Client: What is the target, and where does the binder sit?

Consultant: It is an FMN-binding domain-containing protein from Bacillota, possibly just one domain of it. The site combines a methionine and aromatic side chains with polar loops and several lysines. A 64-residue minibinder meets it mainly through its third helix.

Client: Here is the target sequence: MKKITVLLLGVCMLLSGCAKSEQKEGTGTYTNANGETTTAKVTLKDGKISKVSIDETAKDKDKTKKELGADYHMKTASGIGKEWNEQVKFFENYVAKHGIEKLELKDNGKAANADVISGCTISVEGFVKAIADAKANAK

And the starting binder: NEELIRFLVRHFRNGSAGEFSDRVIERIREILRRNGIEDASESQIRDIVDDLQDIYEENLDDVQ

Predicted starting complex, target first:
Amino acid sequence: MKKITVLLLGVCMLLSGCAKSEQKEGTGTYTNANGETTTAKVTLKDGKISKVSIDETAKDKDKTKKELGADYHMKTASGIGKEWNEQVKFFENYVAKHGIEKLELKDNGKAANADVISGCTISVEGFVKAIADAKANAK
Amino acid sequence: NEELIRFLVRHFRNGSAGEFSDRVIERIREILRRNGIEDASESQIRDIVDDLQDIYEENLDDVQ
């Protein structure tokens, strides 16, 4: 009786699809009825938002709302005690984690989601529109 | 800021849903001035009102 040695061909499983995730970047804008322009910059990783940066022009100001920071002076009147740039940062973090697909908007453009309004109670409708435009432009 | 919230509750109870005439904006600017926010721009006023909306809407429902 002859033993046949089976050559285990270690076919290199060239997992060629696992070496690199696909990443795209895009910029979008939305101008509201008051003439304020929102700019959103998104990073997409495998088709999902992994990072977003949002800013908005302020009417009659030389700086954007983010550039003004504490000089925008809404914090003391805010119902949650947060400046515009702080609320936007909270929203950016929410979108980076959850995307915009589960986001529910009220008729006035505010989020209805409890885990959004805990840190962002300003209108987000313009942000969502700018993000949608940014995603459409992503390459 | 209770003064602004009370104004907004009264404004919206009178059926002026979401409209901000120049007169209303000036009334809000005056309230903010009394509360330490000088010469608030229209942008600031709209952002502040949006920020407060859940609070004053909740009071609309509670006052029957």

What is the evidence?

Consultant: Every structure and every effect on binding here is computed, not measured.

Client: The first candidate has L32F and D51E. What happens?

Consultant: Binder Leu32 grazes target Ala77, while binder Asp51 lies against target Met74 and hydrogen-bonds to Ser78, Gln87, Thr121 and the Gly79 backbone. Predicted affinity is essentially unchanged, so the starting design remains the current lead. The phenylalanine finds no lasting partner. The glutamate keeps target Met74 and Thr121 and reaches Ile122, perhaps offsetting its lost bonds.

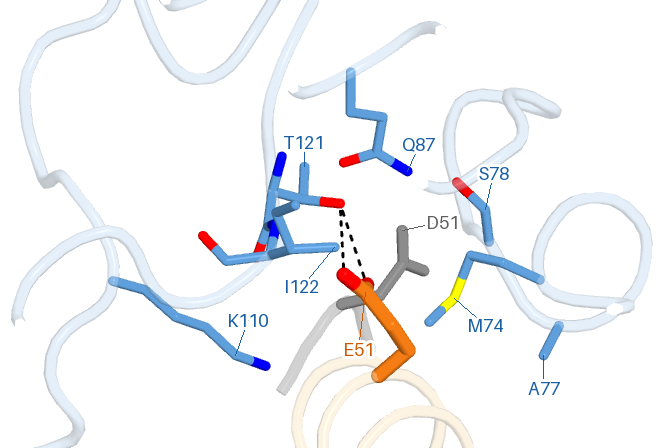
D51E near target Met74, Thr121 and Ile122, with the old side chain gray, the new one orange and target residues blue. In every panel, a dashed line is a polar contact in that particular model; the text goes by what most predictions agree on, which may be fewer bonds.

Client: What about E19N with D54T?

Consultant: Binder Glu19, in a loop, has no stable target contact; binder Asp54 forms salt bridges with target Lys106 and Lys110. This candidate is expected to be a stronger binder and becomes the current lead. The threonine rests on target Ile117 and Thr121, bonding to the latter's backbone, while binder Asp50 takes over the bridge to target Lys110. Threonine's methyl and hydroxyl plausibly suit this partly nonpolar spot, though neither mutation is isolated.

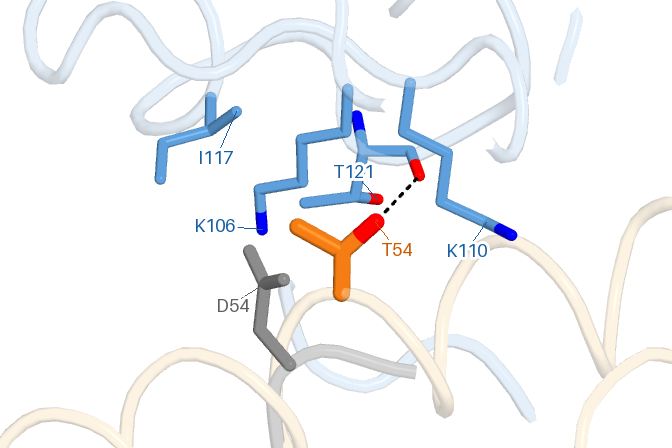
D54T with target Lys106, Lys110, Ile117 and Thr121.

Client: And Q44L with D61A?

Consultant: Both lie in helix 3, where Gln44 touches and hydrogen-bonds to target Tyr72, and binder Asp61 has no steady partner. Predicted affinity increases, and both are carried forward. The leucine keeps a backbone bond to target Tyr72 and adds contact with Met74. That hydrophobic fit is a likely reason, although D61A may contribute.

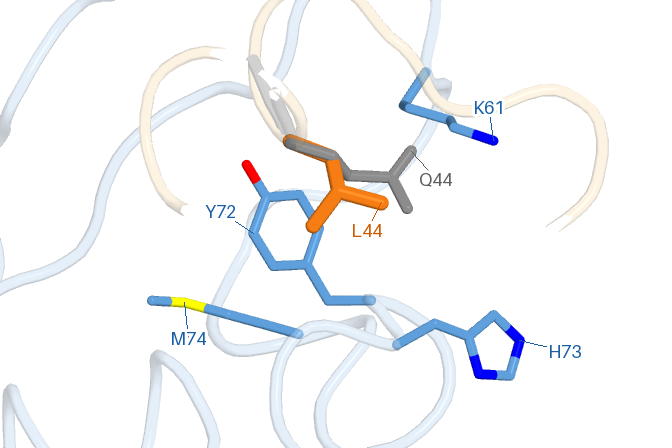
Q44L beside target Tyr72, His73 and Met74.

Client: What does T54E do alone?

Consultant: It replaces the threonine lying on target Ile117 and Thr121, and is expected to reduce affinity. Glutamate bridges to target Lys106 and Lys110 and bonds to Asn108, but binder Asp50 loses its salt bridge. Apparently the new charge pairs do not repay what is given up.

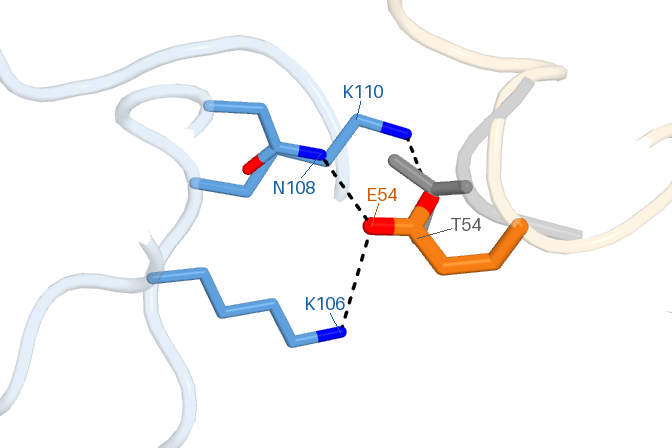
T54E near target Lys106, Asn108 and Lys110, with the old binder superimposed on the new pose.

Client: How do S43K and D51Q fare?

Consultant: Binder Ser43 touches target Ala58 and hydrogen-bonds to Glu36, Tyr72 and the Lys59 backbone; binder Asp51 holds the network around target Ser78. Predicted affinity decreases sharply, and no reliable bound arrangement emerges. Longer side chains may crowd these polar spots.

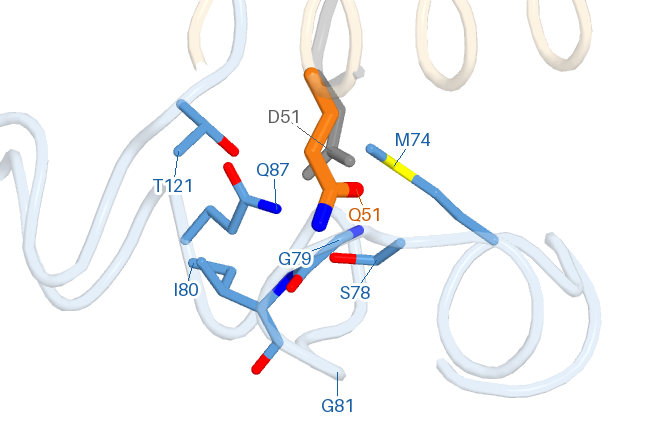
D51Q, overlaid on the earlier design's pose, near target Ser78, Gln87 and Thr121.

Client: Suppose the mutations are L44Q and T54D.

Consultant: The leucine contacts target Tyr72 and Met74, the threonine target Ile117 and Thr121. Restoring both starting residues is disfavored by the calculation. Their original polar bonds return, but these positions lose their grip on target Met74, Ile117 and Thr121. Since E19N and D61A remain, this suggests that binder Leu44 and Thr54 matter, at least as a pair.

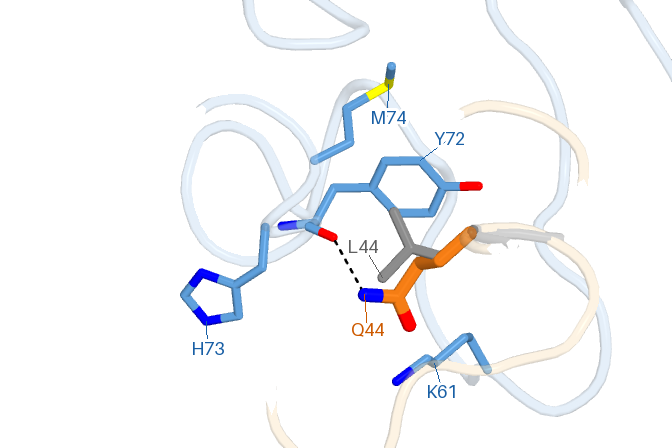
L44Q with target Tyr72, His73 and Met74.

Client: What follows from I5L and T54P?

Consultant: Binder Ile5, in helix 1, makes no lasting target contact, whereas Thr54 bonds to the backbone of target Thr121. This candidate is expected to be a much weaker binder. The leucine stays unengaged, and the proline only brushes target Lys110. Proline lacks both a hydroxyl and a backbone NH, so it probably sacrifices that bond and strains helix 3.

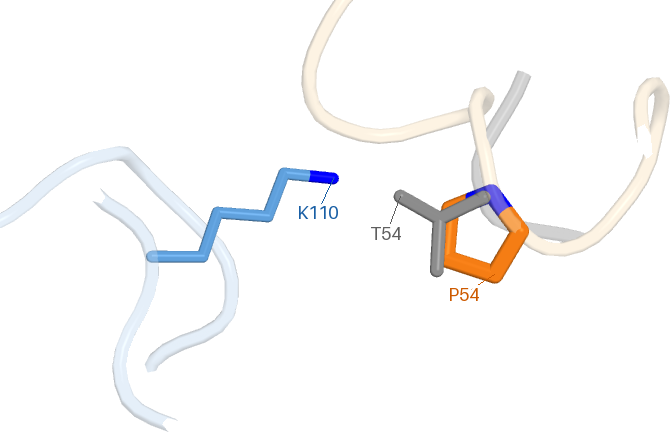
T54P near target Lys110, with the old binder superimposed on the new pose.

Client: And L4G together with S43A?

Consultant: Binder Leu4, in helix 1, has no steady target partner; the serine bonds to target Glu36, Lys59 and Tyr72. The pair is expected to reduce affinity. Alanine merely skims target Glu36, Lys65 and Tyr72. The missing hydroxyl could be responsible, but glycine may also loosen helix 1.

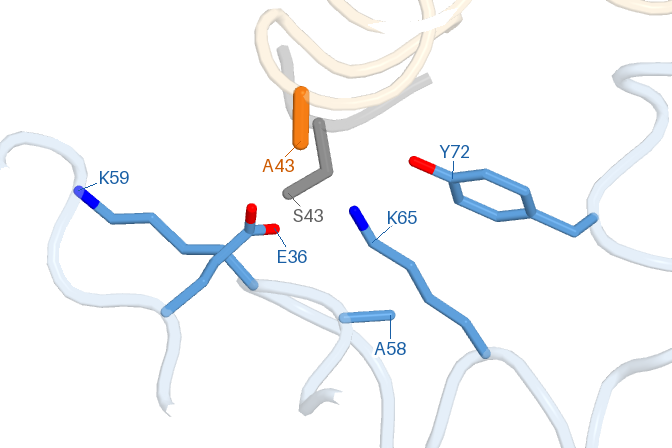
S43A among target Glu36, Lys59, Lys65 and Tyr72.

Client: What about S43R with D51H?

Consultant: These replace the serine bonded to target Glu36 and the aspartate bonded to target Ser78, Gln87 and Thr121. The candidate is strongly disfavored by the calculation. It cannot be placed with confidence, so crowding by the bulkier side chains is only an inference.

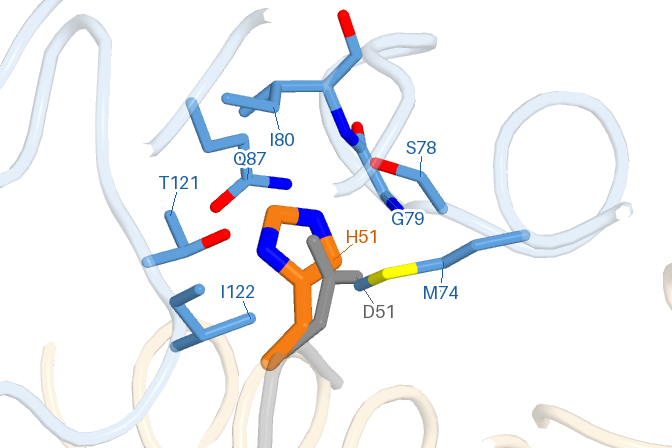
D51H, overlaid on the earlier design's pose, near target Met74, Ser78 and Gln87.

Client: How about S43M and L44F?

Consultant: These binder neighbors both bond to target Tyr72 through their backbones, and the leucine also leans on target Met74. Predicted affinity decreases greatly, with no trustworthy model of the complex. Two larger hydrophobic groups may keep this end of helix 3 from seating.

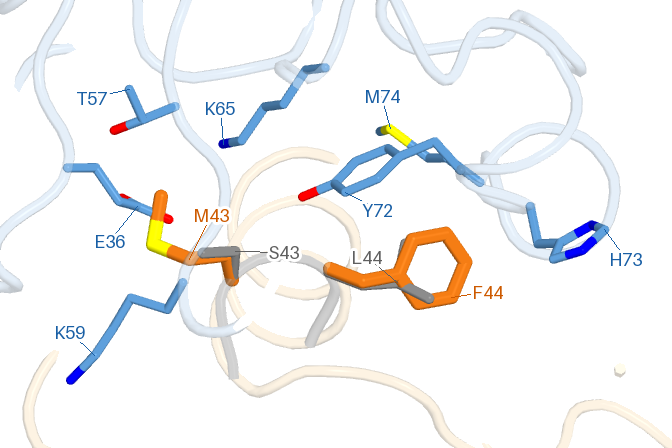
S43M and L44F, overlaid on the earlier design's pose, near target Glu36, Tyr72 and Met74.

Client: What do R46N and D51N do?

Consultant: Binder Arg46 rests against target Asn34, and binder Asp51 links target Ser78, Gly79, Gln87 and Thr121. Together the mutations are expected to reduce affinity substantially. Binder Asn46 hardly reaches its partner, and Asn51 bonds only to the backbone of target Ala77. Asparagine matches aspartate in size, so the network may need a carboxylate to accept its hydrogen bonds, though R46N could share the blame.

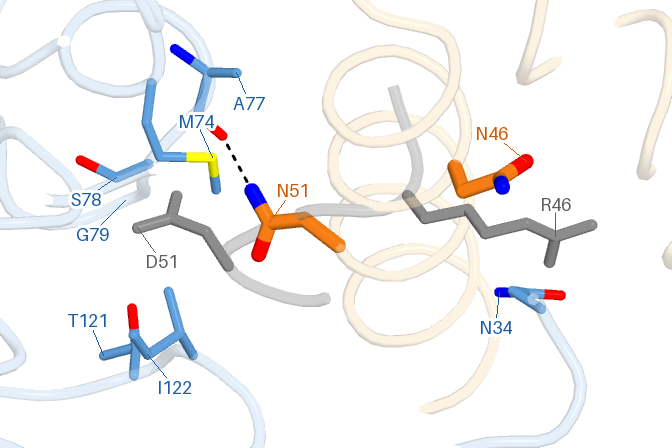
D51N and R46N with target Asn34, Ala77, Ser78 and Thr121.

Client: And L4D with E58L?

Consultant: Binder Leu4 lacks a regular target contact, while Glu58, in helix 3, lies against target Ile117. The candidate is expected to be a weaker binder. The new leucine still meets target Ile117, so contacts do not explain this. An aspartate replacing leucine might disturb the binder's own fold.

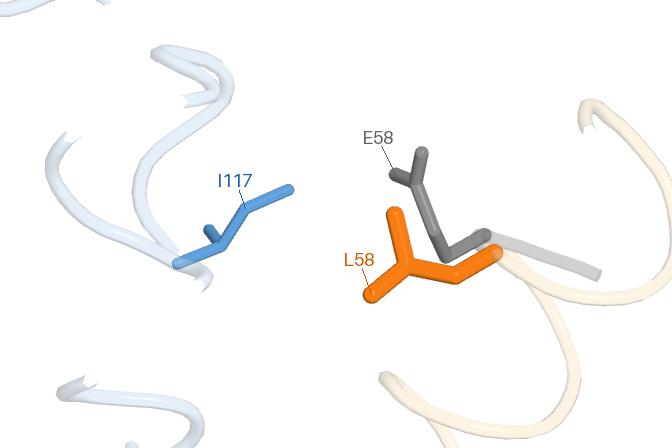
E58L beside target Ile117.

Client: What happens with S43R by itself?

Consultant: The serine ties into target Glu36, Lys59 and Tyr72. Predicted affinity decreases. Arginine forms a salt bridge with target Glu36 but drops the other bonds, and binder Leu44 loses its backbone bond to target Tyr72. Close seating seems to count for more than the charge pair. The steeper fall with D51H added suggests that mutation carries its own cost.

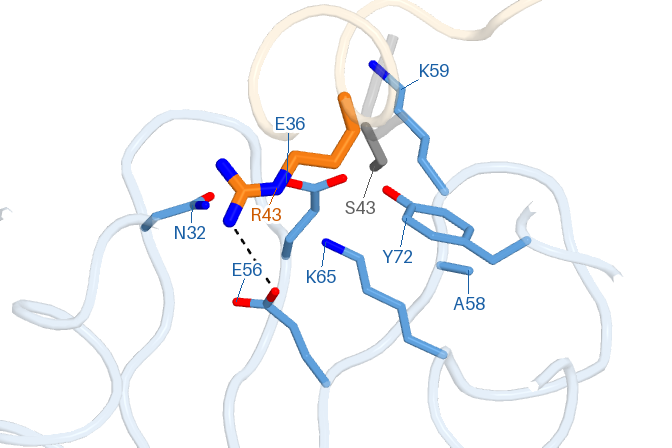
S43R among target Glu36, Lys59 and Tyr72.

Client: And S43P combined with E58A?

Consultant: The serine has those same bonds, and the glutamate contacts target Ile117. This combination is disfavored by the calculation. Proline keeps the backbone bond to target Tyr72 but touches Glu36 and Lys59 without bonding, while alanine scarcely reaches target Ile117. Either loss could matter.

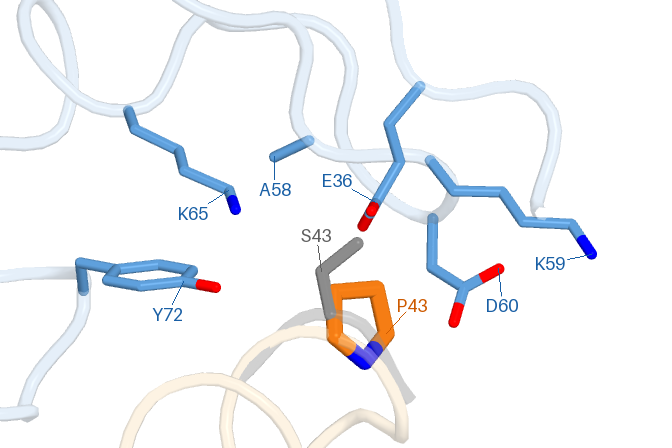
S43P with target Glu36, Lys59 and Tyr72.

Client: What does E57Y do?

Consultant: Binder Glu57, in helix 3, pairs with target Lys106 and hydrogen-bonds to Asn108. The mutation is expected to reduce affinity. Tyrosine finds no stable partner, and binder Glu58 comes off target Ile117. A negative charge probably suits this lysine-bearing loop better than an aromatic ring.

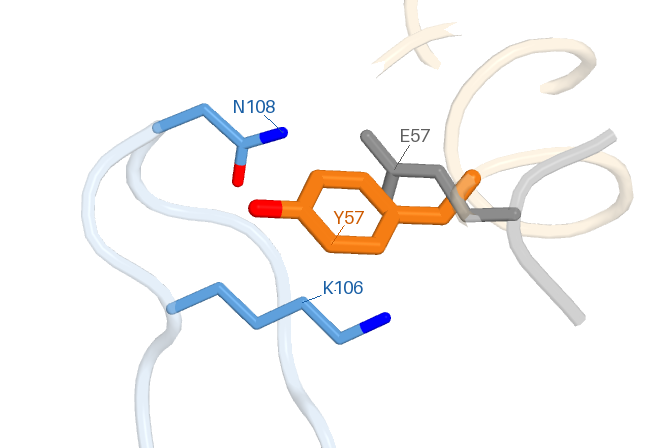
E57Y near target Lys106 and Asn108.

Client: How does I37T fare?

Consultant: Binder Ile37, in a loop, lightly brushes target His73, Thr76 and Ala77. Predicted affinity stays about level, and the current lead is retained. Threonine similarly skims target His73 and Thr76, so this position seems to contribute little either way.

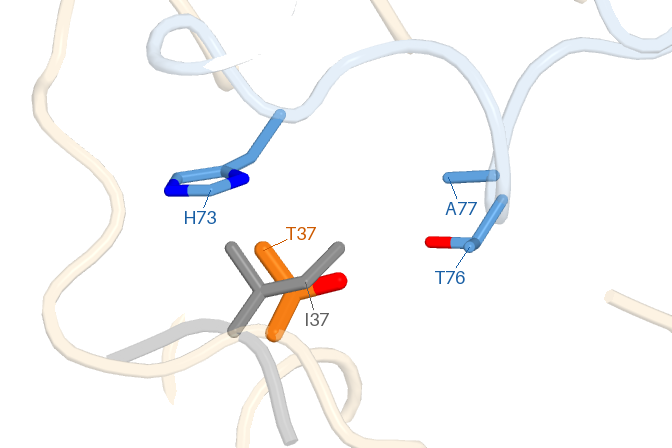
I37T beside target His73, Thr76 and Ala77.

Client: And N35M?

Consultant: Binder Asn35, in helix 2, has no persistent target contact. The mutation is favored by the calculation and joins the current lead. Methionine settles onto target Thr76 and Ala77; elsewhere, binder Arg46 gains a bond to target Asn34, and binder Ile55 meets target Thr121. The long, flexible, nonpolar side chain likely widens the interface beyond helix 3.

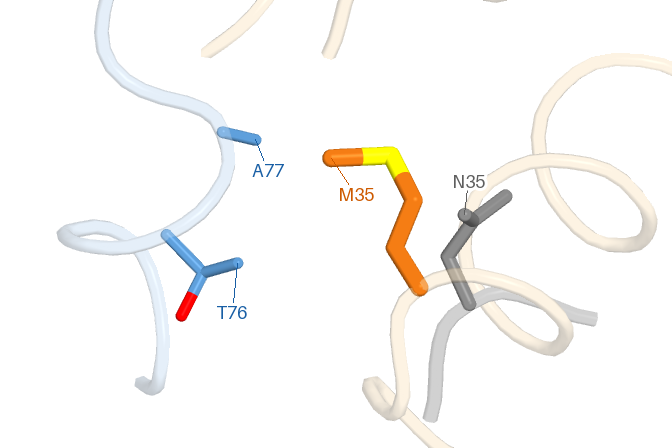
N35M with target Thr76 and Ala77.

Client: What about I37V with D47S?

Consultant: The isoleucine only grazes the target around Thr76. Binder Asp47 bridges to target Lys65, bonds to Tyr72 and lies against Met74 and Trp84, though near the like-charged target Glu56. A far weaker binder is expected, with no dependable pose. Losing aspartate's contacts probably outweighs any relief from repulsion, although D47S is not isolated.

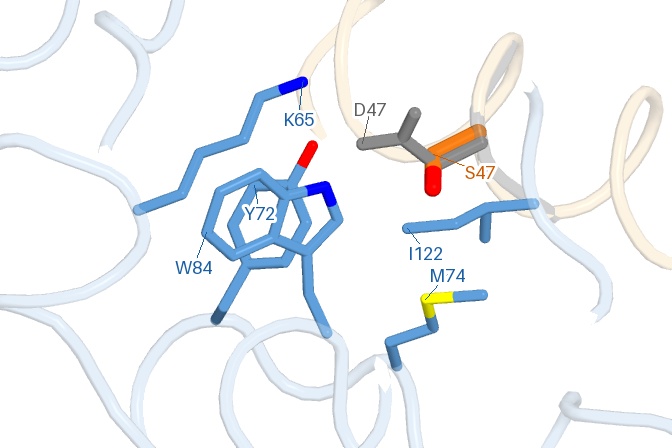
D47S, overlaid on the earlier design's pose, near target Lys65, Tyr72, Met74 and Trp84.

Client: And N1M with H11Y?

Consultant: Binder Asn1 hydrogen-bonds to the backbone of target Ala77; binder His11, in helix 1, has no steady partner. Predicted affinity decreases. Methionine touches target Ala77 without that bond, tyrosine stays unengaged, and binder Arg46 loses its bond to target Asn34. Those missing bonds may be the cause, though H11Y could act through the fold.

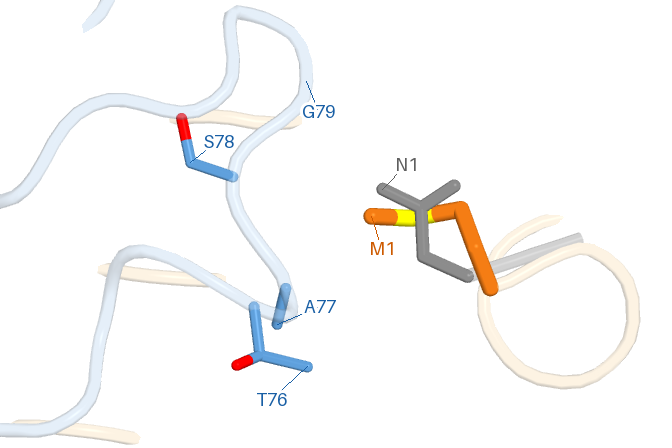
N1M near target Thr76, Ala77 and Ser78.

Client: Which design comes out best overall?

Consultant: The one carrying E19N, N35M, Q44L, D54T and D61A. It is expected to be a much stronger binder than the start, and its interface is confidently modelled.

Its sequence is: NEELIRFLVRHFRNGSAGNFSDRVIERIREILRRMGIEDASESLIRDIVDDLQTIYEENLADVQ

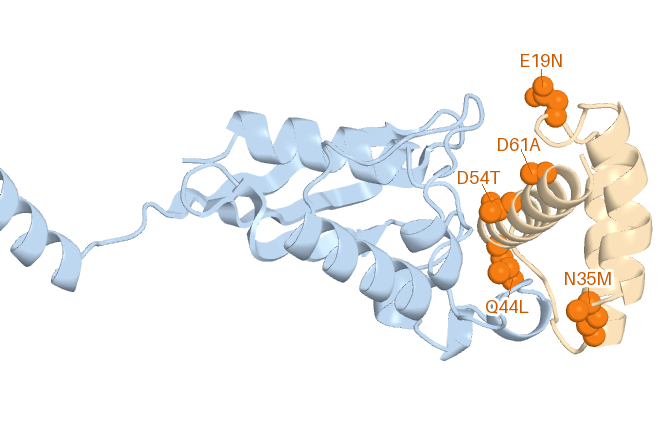
The whole final complex, with the target pale blue, the binder pale orange and side chains that differ from the start as orange spheres.

Client: So what does this target want from a binder?

Consultant: The predictions favor a helix anchored by short polar side chains. Binder Ser43 offers a hydroxyl beside target Glu36 and Lys59. Binder Asp47 supplies a carboxylate for target Lys65 and Tyr72, and binder Asp51 another for target Ser78, Gln87 and Thr121; glutamate appears tolerated at 51. Acidic residues at binder positions 50 and 57 complement target Lys110 and Lys106.

Around those anchors, the calculation favors modest nonpolar contact: binder Leu44 on target Tyr72 and Met74, binder Thr54 on target Ile117 and Thr121, and binder Met35 on target Thr76 and Ala77.

It disfavors candidates that replace binder Ser43, remove the negative charge at 47, 51 or 57, or put an acid or proline at 54. Much of that evidence comes from paired mutations, but the single changes at 43 and 54 agree: avoid trading a close fit for a new salt bridge.